Scientist: The target is histidine triad nucleotide binding protein: MRNTPNPCPFCAKIEDGTAEYVPVYNAVHFVPLNPVTEGHRLFVPDWHARHPNATATSEAMGAAVRWAASHLPDDAEYNLITSNGAAATQTVEHLHVHLVPRRPGDGLLLPWGGPR

The starting antibody Fv, with heavy (H:) and light (L:) chains each numbered sequentially, is: VH: EVQLVESGGGLVQPGGSLRLSCAASGFLFDHNPMNWVRQAPGKGLEWVGEIASEFDSYTTHYAESVKGRFTISRDDSKNSLYLQMNSLKTEDTAVYYCARGVRKSTGGGVYYSIGNPWGQGTTVTVSS VL: DIVMTQTPLSLSVTPGQPASISCKSSQSLLLSNGYNALNWVLQKPGQSPQRLIYEASTRSSGVPDRFSGSGSGTDFTLKISRVEAEDVGVYYCMQAYSLPTFGQGTKLEIK

A model of the two together, with the target as the first chain:
Amino acid sequence: MRNTPNPCPFCAKIEDGTAEYVPVYNAVHFVPLNPVTEGHRLFVPDWHARHPNATATSEAMGAAVRWAASHLPDDAEYNLITSNGAAATQTVEHLHVHLVPRRPGDGLLLPWGGPR
Amino acid sequence: EVQLVESGGGLVQPGGSLRLSCAASGFLFDHNPMNWVRQAPGKGLEWVGEIASEFDSYTTHYAESVKGRFTISRDDSKNSLYLQMNSLKTEDTAVYYCARGVRKSTGGGVYYSIGNPWGQGTTVTVSS
Amino acid sequence: DIVMTQTPLSLSVTPGQPASISCKSSQSLLLSNGYNALNWVLQKPGQSPQRLIYEASTRSSGVPDRFSGSGSGTDFTLKISRVEAEDVGVYYCMQAYSLPTFGQGTKLEIK
């Protein structure tokens, strides 16, 4: 039954009133527990969407893009990353989009490159 | 500390008016819907009304028993919720609580519920 | 309006024993996303209400795991596996499917 207790940390942020909404979207955002760069944020649909679909992905990605356009400088450098499934390193089964600010020499790896 | 504090209760005659306030702290007030719930002496809980956040255009809804007489408003810059009560009746005598609401999507619409915290309440007595 | 009916209206329990409260709604509370719009709210003596359970079965933050909720559609149950003295108060079910309405309340007392 889908009404069993769900230990989703992202749903908990909606329920405790600490998640921020992005205008126009059914999505919220907050700082992750272990940010990898300064300014790292998560954008999630405001319902428990386990798997990507057009609606869930659109709400979360659209919110991330709109937020970045409104709050970051025009020359800001960042990645928008969403992962589906364990092979893509998803650990929380609530769909989420990472906004990861980037700086020269920050040491973060991408799938098409290795450390240099 | 997450907290809601009501004020403005008192004694008022039938037909009178009173304005209640609710001060919020410790959560993102401007991102959350808010509710008023009342409890008549010795009775159960009765929902009075709700107000959405800016993200749902501050839309309000009221229980039929108060519609047209009560108005809910909020001031996000002051983290404050208000209840304007006009044309008061003896039946409006109660402890009035403010409570934080919760907004979620259902995929095709928006679902509102009542969460935590609730305030300590403020007493309104409508008596001749 | 959706009518919420609680049974029993009063319950006297020996400490350490289980308690069970039933809540029935006049129509289904099942949302299109598969969750039930049903909360359980506790009001301890002299205190303001607090939500214990939301979406029929999920505990609010800080609520002990001896509280559990179950049910779907129109029939819901709150269980306390081992009642403690601090659990005294009035328990309300509440629907949020439409404009919220509460059950009559169930007063829990220690025998």
């Amino acid at each position: 039954m889908r009404n069993t207790p769900n230990p989703c940390p992202f749903c908990a942020k909606i329920e405790d009133g600490t998640a921020e909404y992005v205008p126009v979207y059914n999505a919220v955002h907050f700082v992750p527990l272990n940010p990898v760069t300064e300014g790292h944020r998560l954008f999630v649909p405001d319902w428990h969407a386990r798997h990507p679909n057009a609606t869930a992905t659109s709400e979360a990605m659209g919110a991330a893009v709109r937020w970045a356009a409104s709050h970051l400088p025009d020359d800001a450098e960042y990645n928008l990353i969403t992962s589906n499934g364990a092979a893509a390193t998803q650990t929380v089964e609530h769909l989420h989009v990472h906004l990861v600010p980037r700086r020269p020499g920050d040491g973060l790896l991408l799938p098409w490159g290795g450390p240099r | 500390e997450v907290q809601l504090v009501e004020s403005g209760g008192g004694l008022v005659q039938p037909g009178g008016s009173l304005r209640l306030s609710c001060a919020a702290s410790g959560f993102l007030f401007d991102h959350n819907p808010m509710n008023w719930v009342r409890q008549a002496p010795g009775k159960g809980l009765e929902w009075v009304g709700e107000i959405a956040s800016e993200f749902d255009s501050y839309t309000t809804h009221y229980a039929e028993s108060v519609k047209g007489r009560f108005t809910i408003s909020r001031d996000d810059s002051k983290n404050s919720l208000y209840l304007q009560m006009n044309s008061l009746k003896t039946e409006d005598t109660a402890v009035y609580y403010c409570a934080r609401g919760v907004r979620k999507s259902t995929g095709g619409g928006v679902y509102y519920s009542i969460g935590n915290p609730w305030g300590q309440g403020t007493t309104v007595t409508v008596s001749s | 309006d959706i009518v919420m009916t609680q049974t029993p209206l009063s319950l006297s329990v020996t400490p350490g024993q289980p308690a069970s409260i039933s809540c029935k709604s006049s129509q289904s509370l099942l949302l299109s996303n598969g969750y039930n719009a049903l909360n359980w709210v506790l009001q301890k003596p002299g205190q303001s209400p607090q939500r214990l359970i939301y979406e029929a079965s999920t505990r609010s933050s800080g609520v002990p795991d001896r509280f559990s909720g179950s049910g779907s559609g129109t029939d819901f149950t709150l269980k306390i596996s081992r009642v403690e003295a601090e659990d005294v108060g009035v328990y309300y079910c509440m629907q949020a499917y439409s404009l919220p309405t509460f059950g009559q309340g169930t007063k829990l007392e220690i025998k």

All structures and binding outcomes here are computed, not measured.

How would you characterise the design with glutamate in place of H:Lys104 and tryptophan in place of L:Tyr54?

Colleague: Predicted binding is impaired. In the starting design, our template, H:Lys104 of CDR-H3 lies against target Ile14 and forms a salt bridge with Glu15, which the framework residue L:Tyr54 also touches. The variant has no reliable pose. An acid facing Glu15 would plausibly repel it, but the larger ring could share the blame.

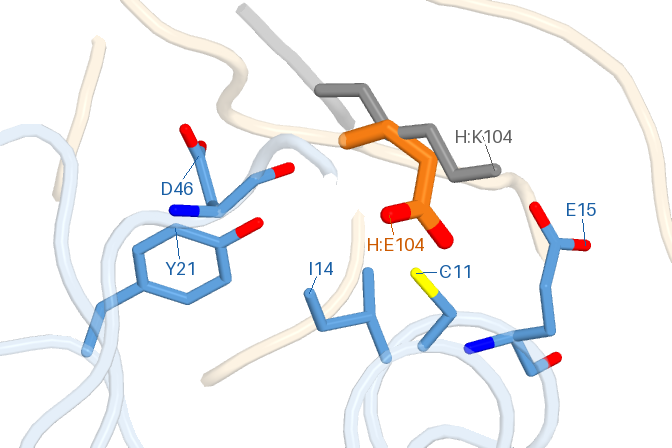
Glutamate in place of H:Lys104 is laid onto the template's pose near target Ile14, Glu15 and Asp46, with the old side chain gray, the new one orange and target residues blue. Each close-up shows one of several predicted models, with close polar atoms joined by dashes; the discussion ignores those that don't recur across predictions.

Scientist: Say we put isoleucine in place of H:Leu28 and aspartate in place of L:Tyr35. Gain, loss, or no real change?

Colleague: A predicted loss. H:Leu28 in CDR-H1 makes a backbone-to-backbone hydrogen bond with target Gly17 and rests along Thr18, Ala19 and Glu20. L:Tyr35 in CDR-L1 meets target Arg2 and Asn3. This design cannot be placed with confidence. Isoleucine branches nearer the backbone and may fit that loop poorly, though the two substitutions cannot be separated.

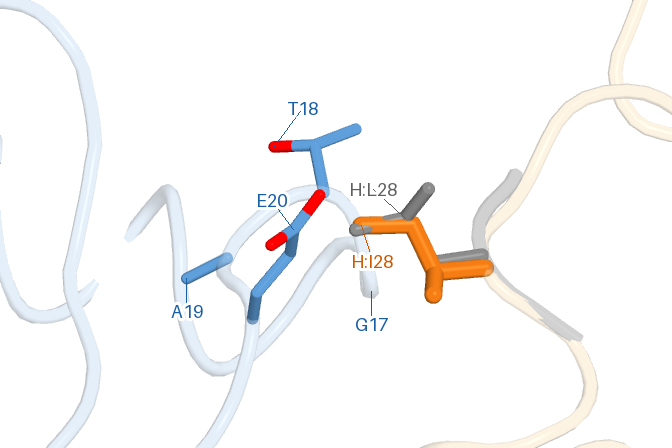
Isoleucine in place of H:Leu28 is shown beside target Gly17, Thr18, Ala19 and Glu20.

Scientist: What is the expected change in binding with leucine in place of L:Tyr35?

Colleague: None. Leucine keeps no steady hold on the target where tyrosine touches Arg2 and Asn3, and the hydrogen bond from L:Ser57 to the target's Asn3 backbone also goes. These contacts with the target's N-terminus therefore seem to contribute little. The template keeps its tyrosine.

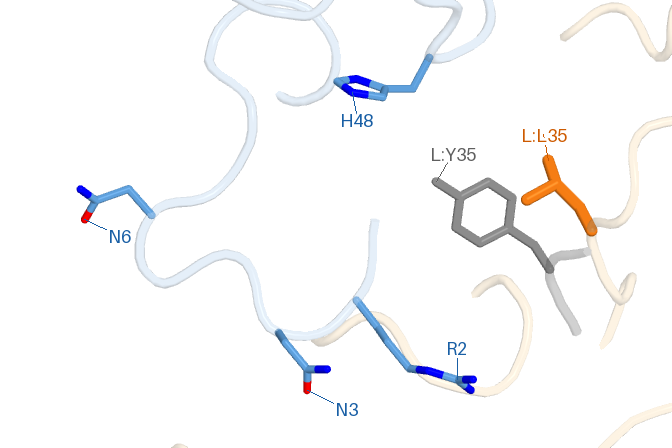
Leucine in place of L:Tyr35 is shown with target Arg2, Asn3, Asn6 and His48.

Scientist: Is binding better or worse with asparagine in place of H:Leu28 and glutamate in place of H:Val102?

Colleague: Worse, by prediction, and no dependable pose emerges. In the template, H:Leu28 lines the target loop from Thr18 to Glu20, and H:Val102 in CDR-H3 sits against target Glu15. Asparagine offers less nonpolar surface, while glutamate would bring a like charge up to Glu15. Either could account for the result.

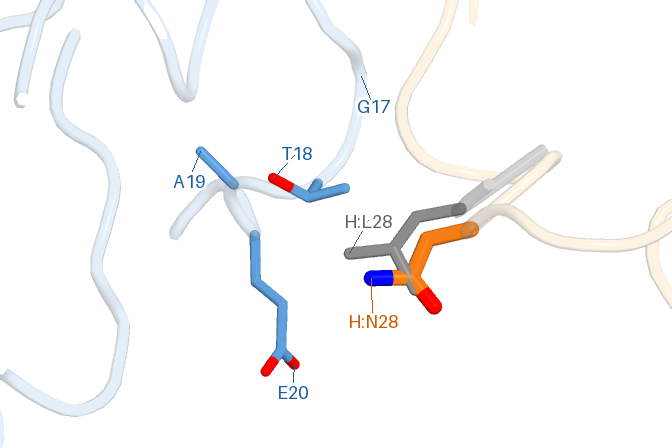
Asparagine in place of H:Leu28 is laid onto the template's pose beside target Gly17 to Glu20.

Scientist: Suppose someone swaps in histidine in place of H:Arg100 and isoleucine in place of H:Val102. Is that an upgrade?

Colleague: No, a predicted downgrade. H:Arg100 in CDR-H3 hydrogen bonds to the backbone of target Glu15 and leans on Asp16 and Gly17, while H:Val102 touches Glu15. Histidine may be too short for that bond, or isoleucine may crowd the site. With the variant's position uncertain, neither idea can be checked.

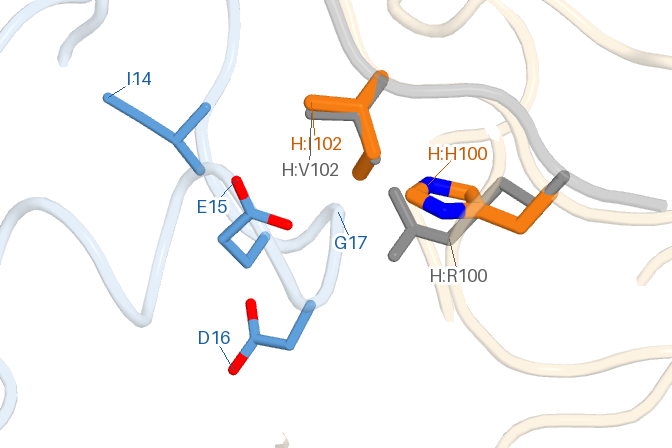
Histidine in place of H:Arg100 and isoleucine in place of H:Val102 appear with target Ile14 to Gly17.

Scientist: How does histidine in place of H:Lys104 rank against the template?

Colleague: Below it in predicted binding. Lysine reaches along target Ile14 and pairs with Glu15, whereas the histidine design has no trustworthy pose. A short, rigid, mostly neutral ring may sit badly in a space occupied by a long, flexible chain.

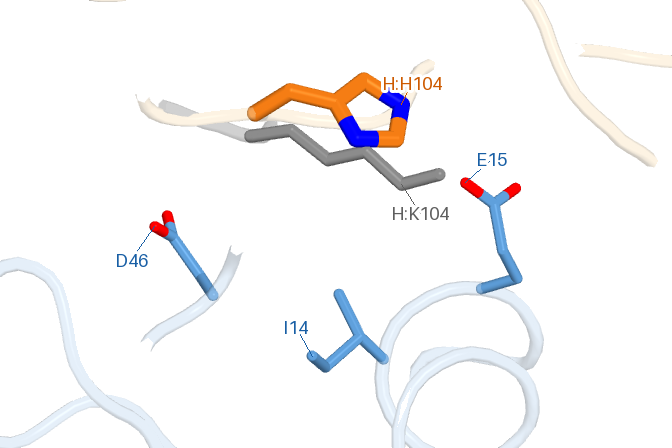
Histidine in place of H:Lys104 is shown near target Ile14, Glu15 and Asp46.

Scientist: Characterise the outcome with histidine in place of H:Ser105.

Colleague: Binding is expected to be impaired. This CDR-H3 serine hydrogen bonds to target Asn26 and Asp46, nestles against Asn26 and Trp47, and also bonds to Asp46 through its own backbone. The variant's contacts are unresolved. Perhaps the polar ring cannot reproduce the hydroxyl's bonds and offers too little in exchange.

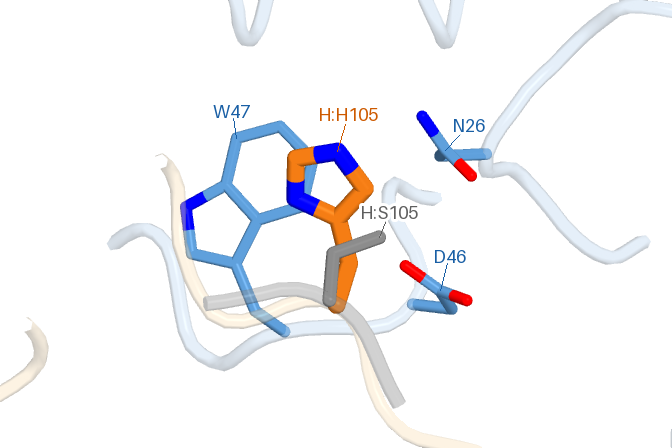
Histidine in place of H:Ser105 is laid onto the template's pose among target Asn26, Asp46 and Trp47.

Scientist: Say we engineer lysine in place of H:Arg100. Gain, loss, or no real change?

Colleague: A predicted gain, and this becomes the template. Lysine keeps the hydrogen bond to the target's Glu15 backbone and the contact with Asp16, but leaves Gly17. Elsewhere, H:Lys104 stops packing against Glu15 while retaining its salt bridge, and L:Ser57 loses its bond to target Asn3. A slimmer cation may suit this acidic helix end, but the contacts alone do not explain the gain.

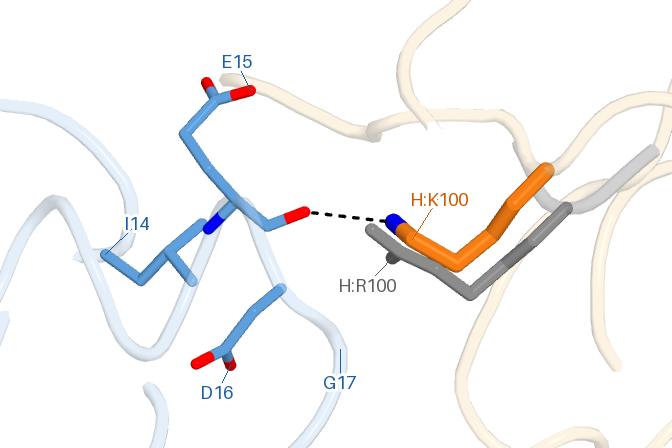
Lysine in place of H:Arg100 is shown with target Glu15, Asp16 and Gly17.

Scientist: What is predicted for glutamine in place of H:His31 together with threonine in place of H:Ser113?

Colleague: Improvement. Both substitutions pass into the template. In CDR-H1, glutamine preserves histidine's hydrogen bond to the target's Tyr21 backbone and its contact with Glu20, while giving up the packing against Tyr21. Neither serine nor threonine at H:113, in CDR-H3, touches the target steadily. A flexible amide might bond more comfortably, or threonine might brace its loop, so neither gets sole credit.

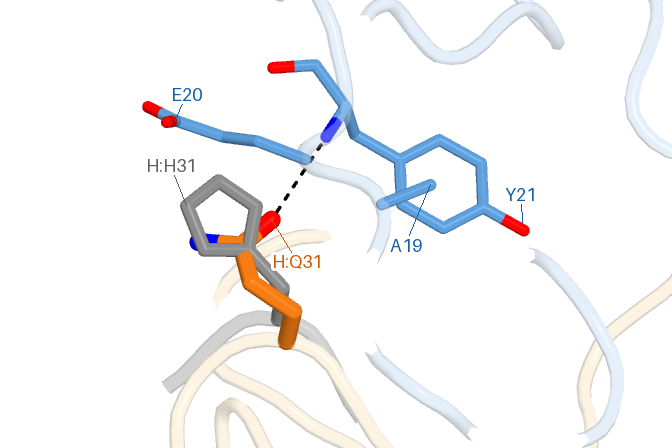
Glutamine in place of H:His31 is shown beside target Ala19, Glu20 and Tyr21.

Scientist: Does glutamine in place of H:Lys104 leave binding better or worse?

Colleague: Neither; modelled binding looks about equal, and lysine stays. The salt bridge to target Glu15 gives way to a contact with Asp46, and H:Lys100 comes off target Asp16. Meanwhile L:Tyr35 picks up target Arg2, and L:Thr58 bonds to the target's Thr4 backbone and touches Pro7. The charge seems dispensable here, perhaps because glutamine is also flexible or because the added contacts compensate.

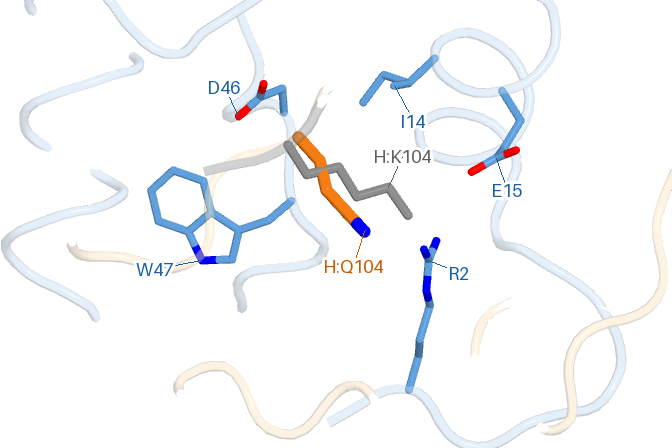
Glutamine in place of H:Lys104 appears with target Ile14, Glu15, Asp46 and Trp47.

Scientist: Would glutamine in place of H:Ser105 be an upgrade?

Colleague: No, a large predicted downgrade. Glutamine still lies against target Asn26 and Trp47 and keeps the backbone bond to Asp46, but serine's side-chain bonds to Asn26 and Asp46 vanish. H:Asn32 also loses its packing against target Gly17. The likely cost is a polar group held in the interface without hydrogen-bond partners on the target.

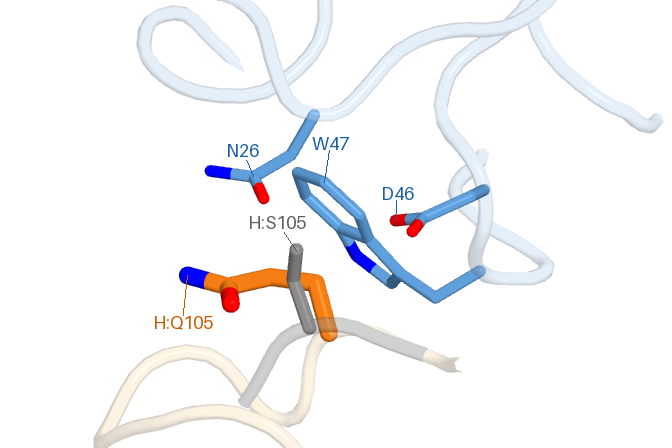
Glutamine in place of H:Ser105 is shown among target Asn26, Asp46 and Trp47.

Scientist: Where should tyrosine in place of H:Val102 rank?

Colleague: Below the template in computed binding. Tyrosine touches target Glu15 as valine does, but H:Lys104 loses its salt bridge to that residue and H:Asn32 no longer packs against target Gly17. An unfavorable closeness between L:Glu55 and Glu15 also disappears, without rescuing the design. The large ring may disturb the fit around Glu15.

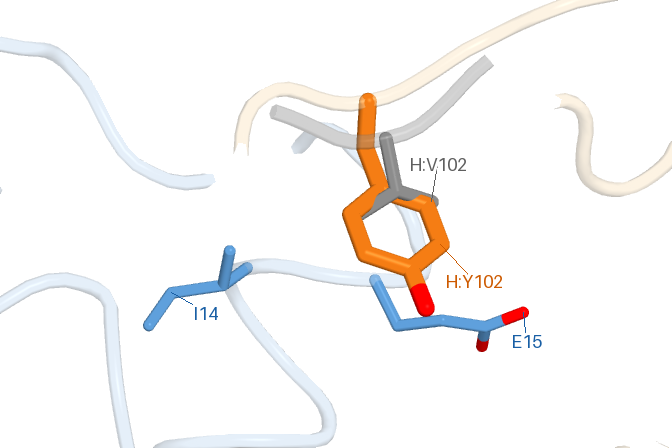
Tyrosine in place of H:Val102 is shown next to target Ile14 and Glu15.

Scientist: How would you characterise asparagine in place of H:Gln31 combined with glutamine in place of H:Ser105?

Colleague: Predicted binding is severely impaired, with no convincing pose. The shorter amide at H:31 may fail to reach the target's Tyr21 backbone, and H:105 loses the hydroxyl that bonds to target Asn26 and Asp46. Glutamine at H:105 is already very damaging alone, so this says little about the asparagine.

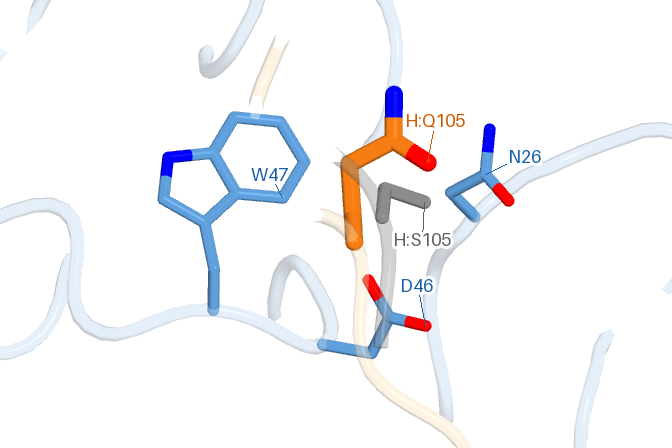
Glutamine in place of H:Ser105, one of the paired substitutions, appears with target Asn26, Asp46 and Trp47.

Scientist: Say we put aspartate in place of H:Ser105. Gain, loss, or no real change?

Colleague: A heavy predicted loss. Serine hydrogen bonds to target Asp46, whereas aspartate would set one carboxylate against another. Repulsion and the cost of burying a charge beside target Trp47 are reasonable suspects, although the complex is too uncertain to show new contacts.

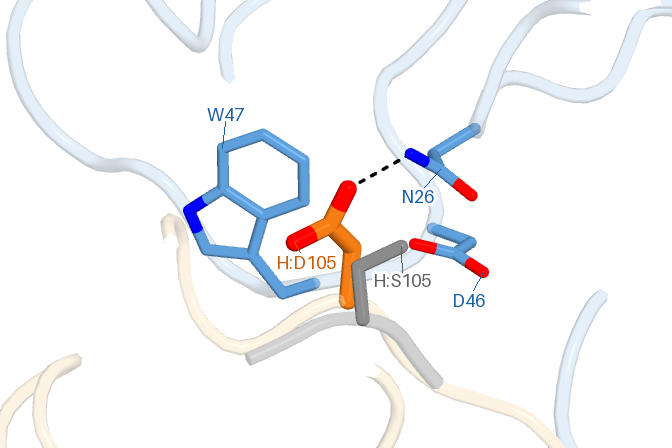
Aspartate in place of H:Ser105 is shown near target Asn26, Asp46 and Trp47.

Scientist: Briefly, what is the consequence of valine in place of H:Gln31?

Colleague: A steep predicted decline. Glutamine lies along target Glu20 and hydrogen bonds to the Tyr21 backbone, while the valine design has no secure pose. Valine is short, branched and unable to make a side-chain hydrogen bond. Histidine and glutamine both make that bond, which suggests this position needs reach and a polar tip.

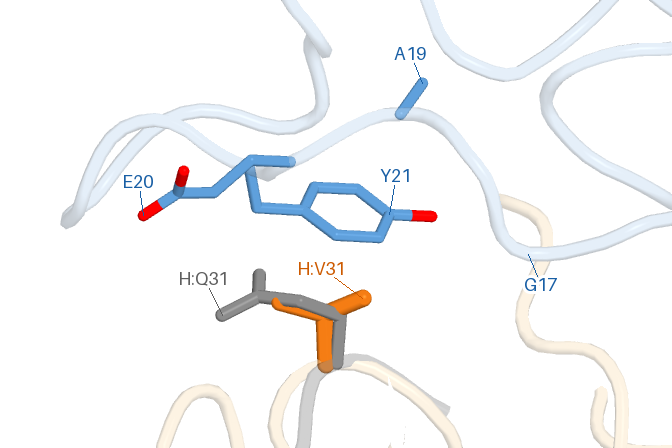
Valine in place of H:Gln31 is shown with target Gly17, Ala19, Glu20 and Tyr21.

Scientist: Is binding better or worse with phenylalanine in place of H:Ser105?

Colleague: Better, as modelled, and it joins the template. The hydroxyl's bonds go, but the ring lies against target Asn26 and Trp47, and the backbone bond to Asp46 survives. H:Lys104 and L:Asn33 now touch Trp47 too. A nonpolar aromatic ring beside the tryptophan probably repays the lost bonds in a way that the more polar histidine, glutamine and aspartate cannot.

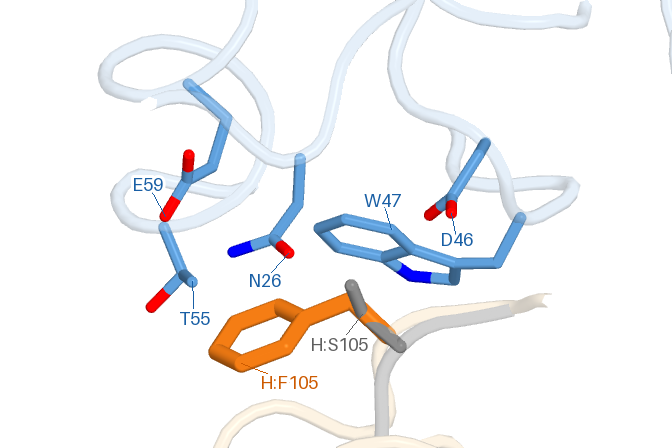
Phenylalanine in place of H:Ser105 is shown with target Asn26, Asp46, Trp47, Thr55 and Glu59.

Scientist: Suppose someone swaps in arginine in place of H:Lys100 and serine in place of H:Phe105. Is that an upgrade?

Colleague: No, a large predicted downgrade. Arginine regains target Gly17, and serine regains its bonds to Asn26 and Asp46. However, packing is lost between H:Leu28 and target Ala19, H:Asn32 and Gly17, and H:Lys104 and Asp46. Both substitutions undo earlier gains, so both probably contribute. Extra hydrogen bonds need not mean a better overall fit.

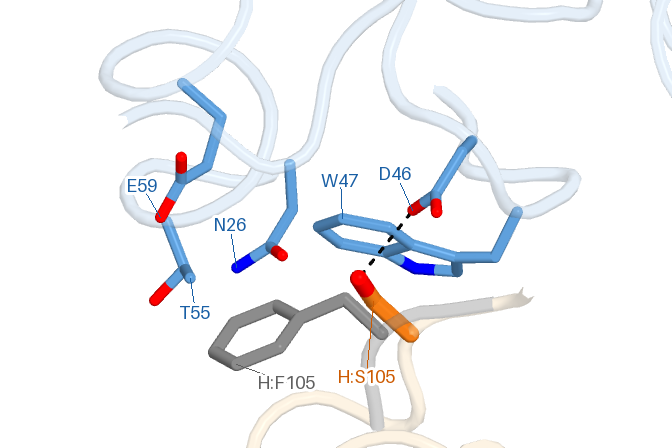
Serine in place of H:Phe105 is shown with target Asn26, Asp46, Trp47, Thr55 and Glu59.

Scientist: Which design is best overall?

Colleague: The one carrying H:Gln31, H:Lys100, H:Phe105 and H:Thr113. It has a confidently modelled interface and is predicted to bind far better than the start. Its sequence is: VH: EVQLVESGGGLVQPGGSLRLSCAASGFLFDQNPMNWVRQAPGKGLEWVGEIASEFDSYTTHYAESVKGRFTISRDDSKNSLYLQMNSLKTEDTAVYYCAKGVRKFTGGGVYYTIGNPWGQGTTVTVSS VL: DIVMTQTPLSLSVTPGQPASISCKSSQSLLLSNGYNALNWVLQKPGQSPQRLIYEASTRSSGVPDRFSGSGSGTDFTLKISRVEAEDVGVYYCMQAYSLPTFGQGTKLEIK

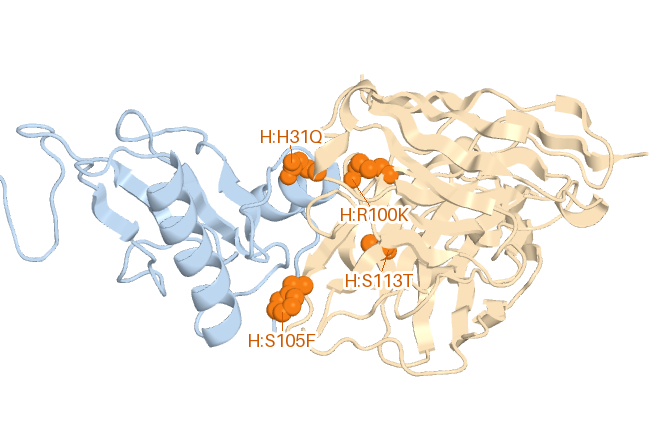
The whole final complex is shown with the target pale blue, the binder pale orange and the side chains that differ from the start as orange spheres.

Scientist: What does this target want from a binder?

Colleague: The predictions favor a mainly heavy-chain grip on neighboring patches. Around target Glu15 and Asp16, they favor lysine at H:100, a compact valine at H:102 and a flexible lysine or glutamine at H:104. L:Arg51 adds a salt bridge to Glu15, and L:Tyr54 rests against it.

Along the target loop from Gly17 to Pro23, the favored design bonds to the backbone through H:Leu28, H:Asn32 and a long polar side chain, glutamine, at H:31. H:Phe55 covers target Tyr21 and Pro23, and H:Arg103 links Tyr21, Asn26 and Asp46, though no substitution tests those two. Beside target Trp47, phenylalanine is preferred at H:105, with serine next.

The predictions argue against acids facing target Glu15 or Asp46, tyrosine at H:102, histidine at H:104, valine at H:31, and polar side chains larger than serine at H:105.